# Fitting a helical minibinder to an acetyltransferase

How can a small helical protein satisfy a surface where charged groups sit right beside greasy ones? Every polar group it buries gives up water and needs a new partner, while hydrophobic patches ask for a close fit. That is the problem posed by our target, the [ribosomal protein bS18]-alanine N-acetyltransferase from Betaproteobacteria.

Target: MQALAFAPMREEDLDWVSAREAELHAHPWSRGNFADSLASGYDAWVLTCDGVSAGYAIVMNVLDEAHLLDIGIVAALQGRGLAMRFLDWLAEGAKARGACDFYLEVRPSNAAALRLYARSGFVEIGRRRGYYPAADGREDAIVMRRTL

Starting binder, 72 residues: MDEIEKKIREIRREILEGLKEMKNLNKEEQKERYKELMELLEELEELVEEFGEDGYIYQFNIFERLLEKLEE

The two are predicted to dock like this:
């Protein structure tokens, strides 16, 4: 049985979050970006599973939109549906705050994230050509939306 | 390159603040503020491209789209 709890991310969480980010993502956020997200009042959360830190997420709420800026689940706990449950919880929170749509951007090369987002109700609505740096030049950004 | 990131964070916060306050301005003030935010957005674009972090690039993309939606 997996008991999930969601707590606001705090400055004392940032070393842990940054370390997990570096382990989980090919193109990780800096610690500065996480710190700036907290200082800017973004919805920043830490997920625990059975009392153990299991993940983190950052959501920016602006106008009537919510934007998933980042999400991570520790490697040892992946494959158990935690990311999908976290996304659903975040979507419920965004809806409660008045958002009509939940957006994200993702690299086409991130096949695992694409599968997760599709299963979580996000659909591709567009692409931004050449926005992200890559080893061979630039990579597109896929824009996805989940109606809330 | 801590200095580039520091500048990104400063500009990002100013754009975000300007977007939040935009609807509280009269029409003439909105036009002037929009022009100021577009100049900041252009500067931000160069910085995030140089710094190369996906998170800052995505936030730039969000601001660009939001400012496009607010154009008169």

All the structures and outcomes here come from computational prediction, and none has been tested experimentally. Each step mutates the best design so far, the parent. Numbered "positions" always belong to the binder.

## The loop and the flanking helices

We begin with E to A at position 49, E to G at 53 and D to N at 54. Binder E49 grazes target R138, E53 hydrogen-bonds to target S30, and D54 forms a salt bridge with target R107. The model suggests poorer binding, so the parent stays. Positions 49 and 53 lose contact, and N54 holds R107 by a hydrogen bond instead. Removing several polar anchors together probably costs too much.

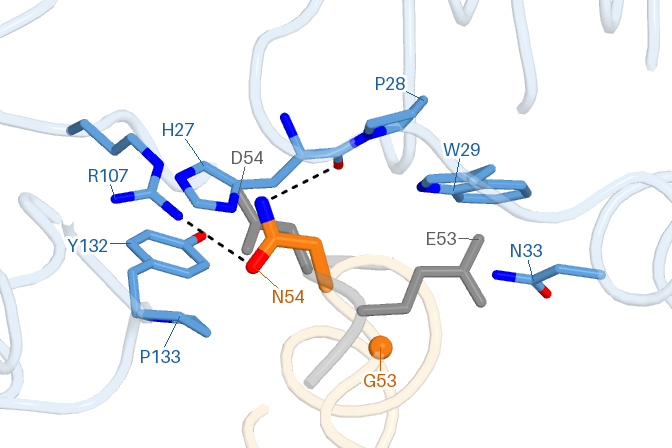
D54N and E53G near target W29, R107 and Y132, with old side chains gray, new ones orange and target residues blue. Throughout, dashed lines are the polar contacts of just the one model drawn; the text goes by what most predictions agree on, which may be fewer bonds.

Next come R to K at position 12 and K to Y at 69. The arginine reaches target D36, S40 and Y42, while the lysine pairs with target E65. The predicted interaction is reinforced, and both mutations carry forward. Binder K12 keeps D36 and Y42, but the new tyrosine finds no steady partner. The contacts don't explain this gain.

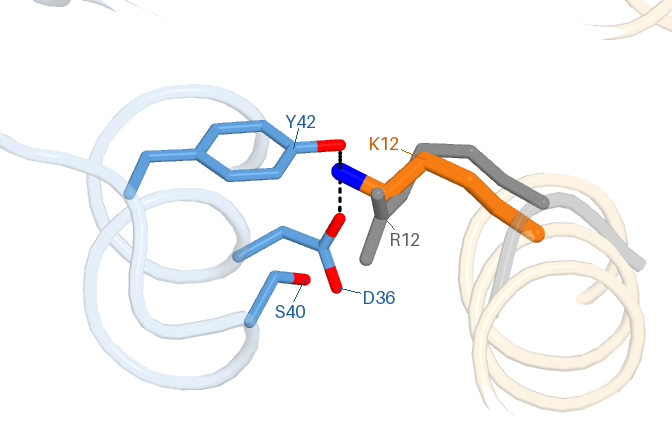
R12K beside target D36, S40 and Y42.

## The third helix and its neighbours

Now take I to F at position 57, which rests on target Y131 and Y132, and Y to R at 58, which hydrogen-bonds to target H67 and lies against L69, L104 and E105. The pair may make the binder less potent, and we drop it. Binder F57 adds target P133 and R58 finds backbone partners, but binder R9 loses its salt bridge to target D36. Perhaps the larger side chains shift the whole fit.

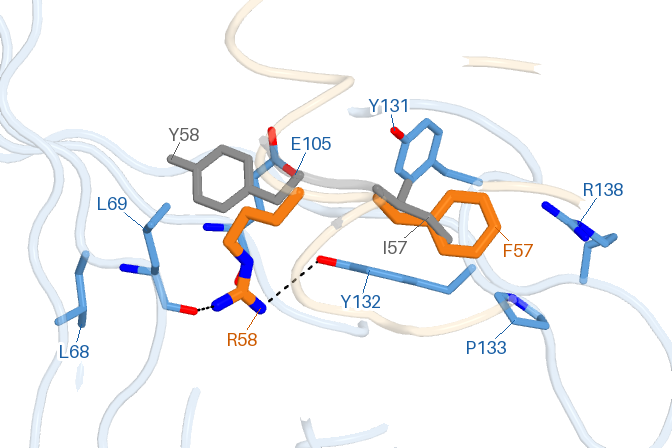
Y58R and I57F near target L69, E105, Y131 and Y132.

We try K to D at position 12, the partner of target D36, with Y to H at 56, which contacts target N33. Predicted affinity falls sharply, and the parent stands. No reliable complex emerges. Placing one carboxylate against another is a plausible cause, although the histidine may contribute.

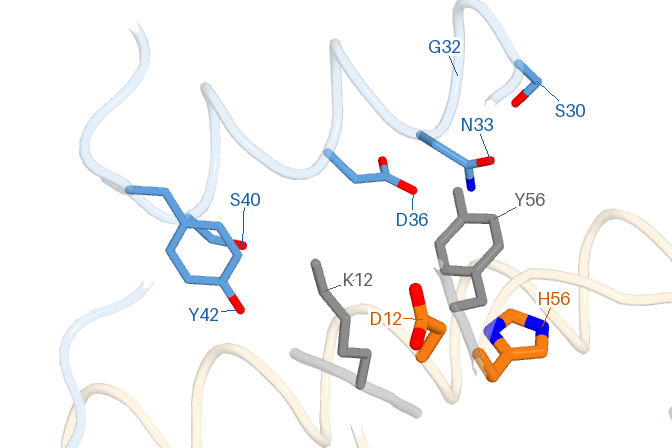
Y56H and K12D near target N33, D36 and Y42.

Consider L to F at position 16 and L to H at 66, where the leucines touch target Y42 and V62, respectively. The calculation suggests essentially unchanged binding, so neither is kept. Binder F16 extends to target M60 and V62, and H66 hydrogen-bonds to target E65. Extra contacts need not mean a better design.

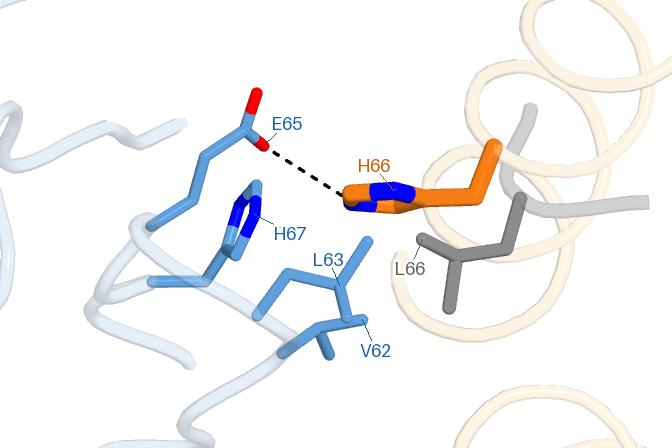
L66H beside target V62, L63 and E65.

The next step makes I to D at position 62 and R to Y at 65. The isoleucine sits against target M60 and H67, and the arginine pairs with target E65. The modelled interaction is badly undermined, and we discard both. The binder has no dependable placement, possibly because a charge replaces hydrophobic packing just as a salt bridge disappears.

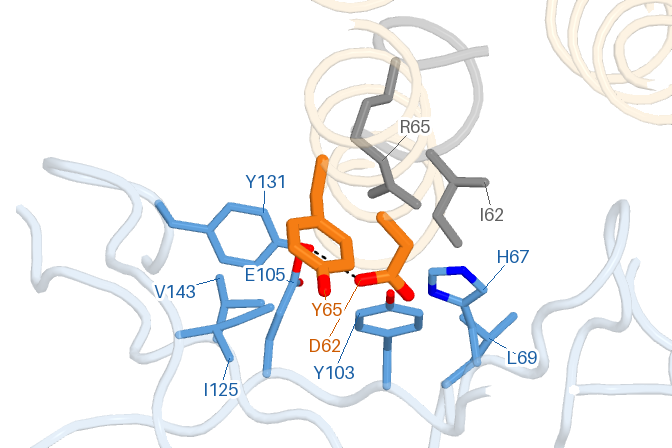
I62D and R65Y near target H67, Y103 and E105.

Here L to F at position 16, beside target Y42, comes with Y to H at 58, the hydrogen-bond partner of target H67. We predict a more potent binder, and it becomes the parent. Binder F16 again spans target Y42, M60 and V62, while H58 gives up the hydrogen bond but still rests on target L69 and E105. A smaller ring may let the helix settle better, though neither mutation is tested alone.

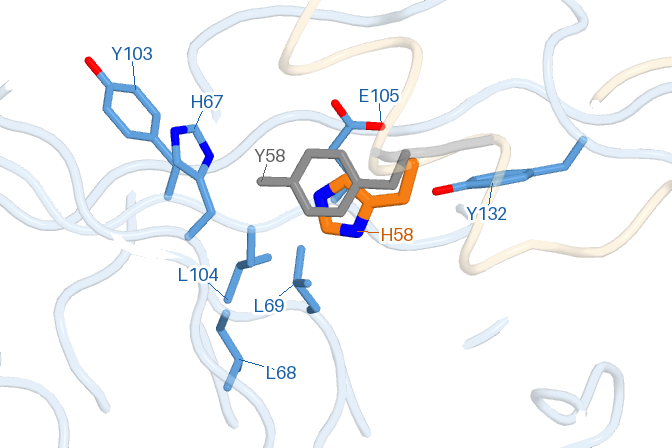
Y58H among target H67, L69, L104 and E105.

## The first helix and the polar rim

We turn to R to W at position 13, which touches target A39 in this parent, and L to Q at 66, which covers target V62 and L63. These are expected to reduce affinity and are left behind. The tryptophan finds no steady contact, and the glutamine trades L63 for a hydrogen bond to target E65. Histidine made a similar bond without an overall penalty, so losing the arginine may matter.

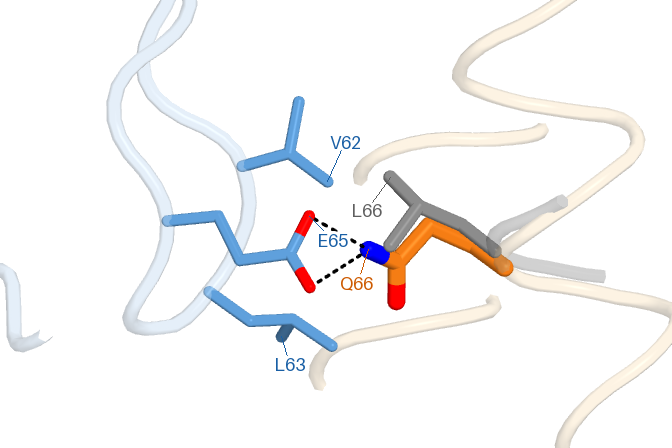
L66Q beside target V62, L63 and E65.

Now we have R to N at position 9, I to V at 11 and N to S at 61. The arginine pairs with target D36, the isoleucine has no lasting target contact, and the asparagine hydrogen-bonds to target E105. The model suggests better binding, and all three carry forward. Binder N9 still touches D36 without the salt bridge, V11 stays out of contact, and S61 hydrogen-bonds to both E105 and R128 of the target. A compact hydroxyl may suit that charged pair, but the credit belongs to the set.

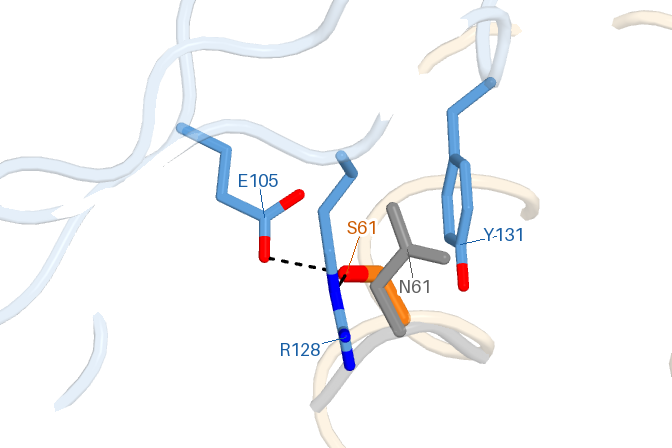
N61S beside target E105, R128 and Y131.

Next are K to M at position 12 and E to Q at both 17 and 68. The lysine holds target D36 and Y42, position 17 has no steady partner, and 68 brushes target R128. The computed interaction is weakened, so we keep the parent. Methionine only skims D36, and neither glutamine engages. As with aspartate at 12, the missing positive charge is a likely culprit.

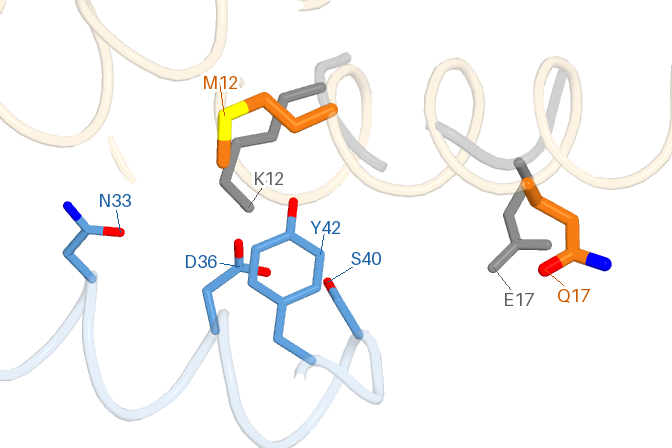
K12M and E17Q, with target D36, S40 and Y42.

## Along the target's strands and loops

We combine M to K at position 38, off the interface, with H to L at 58, against target L69 and E105, and L to I at 66, against target V62 and L63. The binder is predicted to be about equally potent, and the parent remains. The new leucine keeps the histidine's partners, suggesting that packing is what counts there. The isoleucine retains only V62.

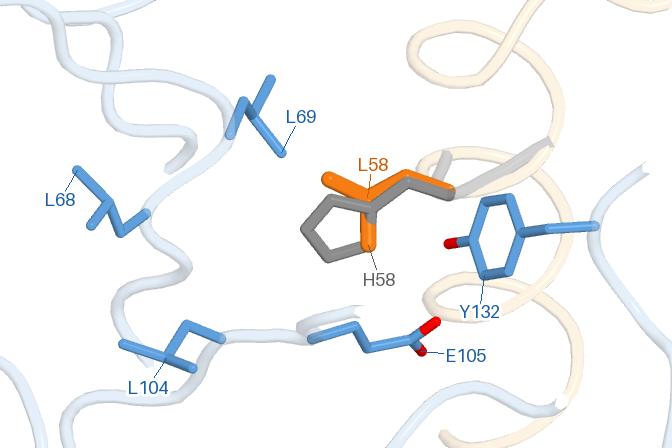
H58L near target L69, L104 and E105.

Then E to Q at position 14, which has no steady target partner, accompanies H to L at 58. Expected affinity hardly moves, and neither is adopted. Leucine again takes over the histidine's contacts with target L69 and E105, while the glutamine stays uninvolved.

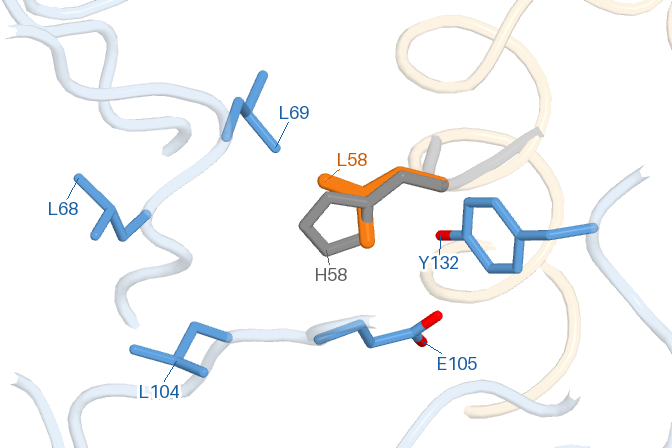
H58L beside target L68, L69 and E105.

What about E to K at position 10, outside the interface, with L to I at 66, on target V62 and L63? The calculation suggests much the same binding, leaving the parent in place. The lysine engages nothing and the isoleucine keeps V62, so the L63 contact seems dispensable.

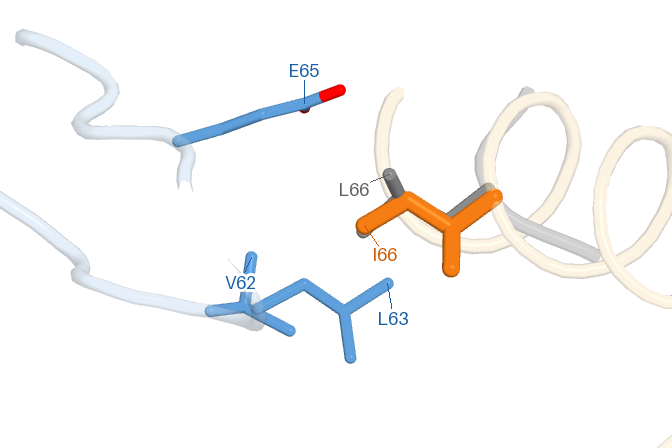
L66I near target V62, L63 and E65.

Now take M to T at position 1, E to W at 53 and I to H at 62. The methionine grazes target G32, the glutamate hydrogen-bonds to target S30, and the isoleucine meets target M60 and H67. The predicted interaction is severely undermined, and all are dropped. Threonine makes no steady contact, tryptophan lies on target P28 and W29 without the S30 bonds, and histidine leaves M60 to bond with target H67 and the L68 backbone. Losing a polar anchor while burying a polar ring may outweigh the new contacts.

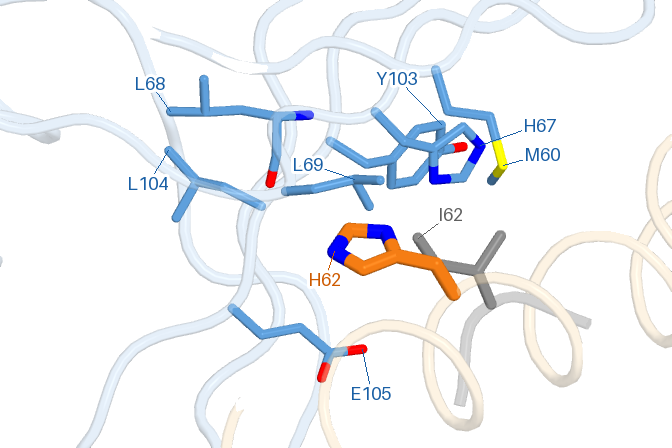
I62H among target M60, H67, L68 and L69.

We pair G to K at position 52, just touching target P133, with H to L at 58, on target L69 and E105. The modelled potency is about equal, so the parent stays. Lysine leans on P133 and leucine preserves the packing, with no evident net benefit.

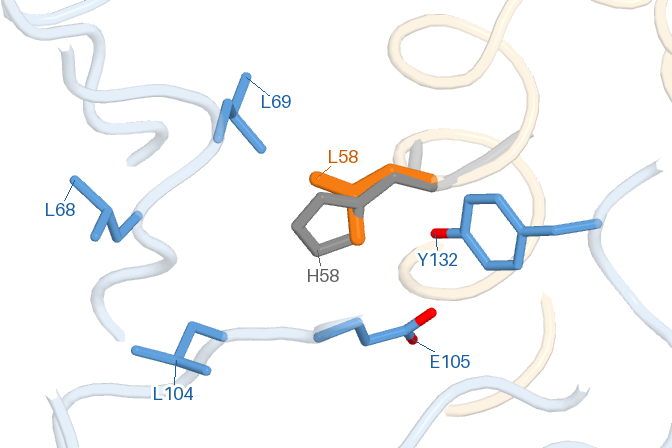
H58L near target L69, E105 and Y132.

D to S at position 2, which makes no lasting target contact, also joins H to L at 58, on target L69 and E105. Predicted affinity is essentially unaltered, and neither is retained. Serine stays uninvolved and leucine keeps both partners, again suggesting that the imidazole is not essential.

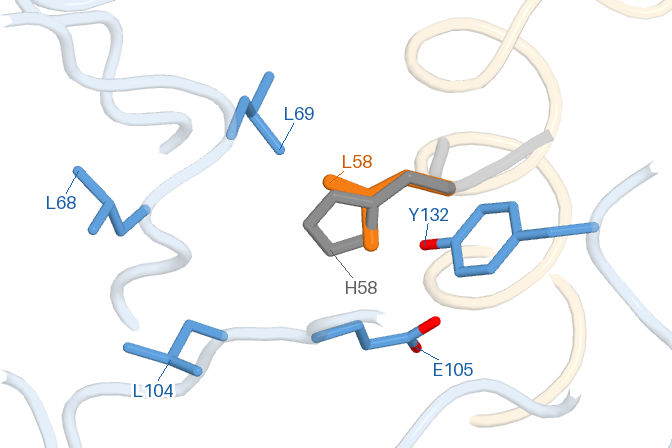
H58L with target L69, L104 and E105.

## What this target wants

The best design carries R9N, I11V, R12K, L16F, Y58H, N61S and K69Y. It is predicted to bind far better than the start, with a confidently modelled interface.

Final binder: MDEIEKKINEVKREIFEGLKEMKNLNKEEQKERYKELMELLEELEELVEEFGEDGYIHQFSIFERLLEYLEE

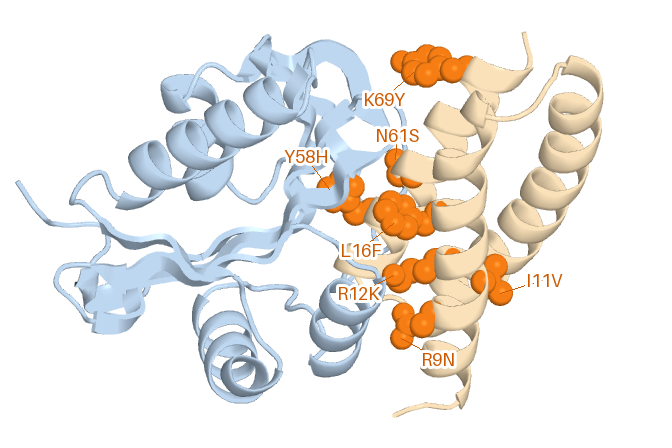
The final complex, with the target pale blue, the binder pale orange and side chains that differ from the start as orange spheres.

The predictions favor hydrophobic packing framed by matched polar groups, though every mutation was judged in combination. On the first helix, they favor a positive charge at position 12 facing target D36, arginine retained at 13, and phenylalanine at 16 across target Y42, M60 and V62. Around the loop, they favor acids at 53 and 54 for target S30 and R107.

On the third helix, the preferred design has isoleucine at 57 against target Y131 and Y132, histidine at 58 on target L69 and E105 (leucine does about as well), and serine at 61 between target E105 and R128. Position 62 appears to need a hydrophobic side chain for target M60, while 66 accepts leucine or isoleucine on target V62.

The combinations to avoid, according to the predictions, remove the positive charge at 12, strip the hydrogen bonds from 53, enlarge 57 while putting arginine at 58, or place a polar or charged group at 62.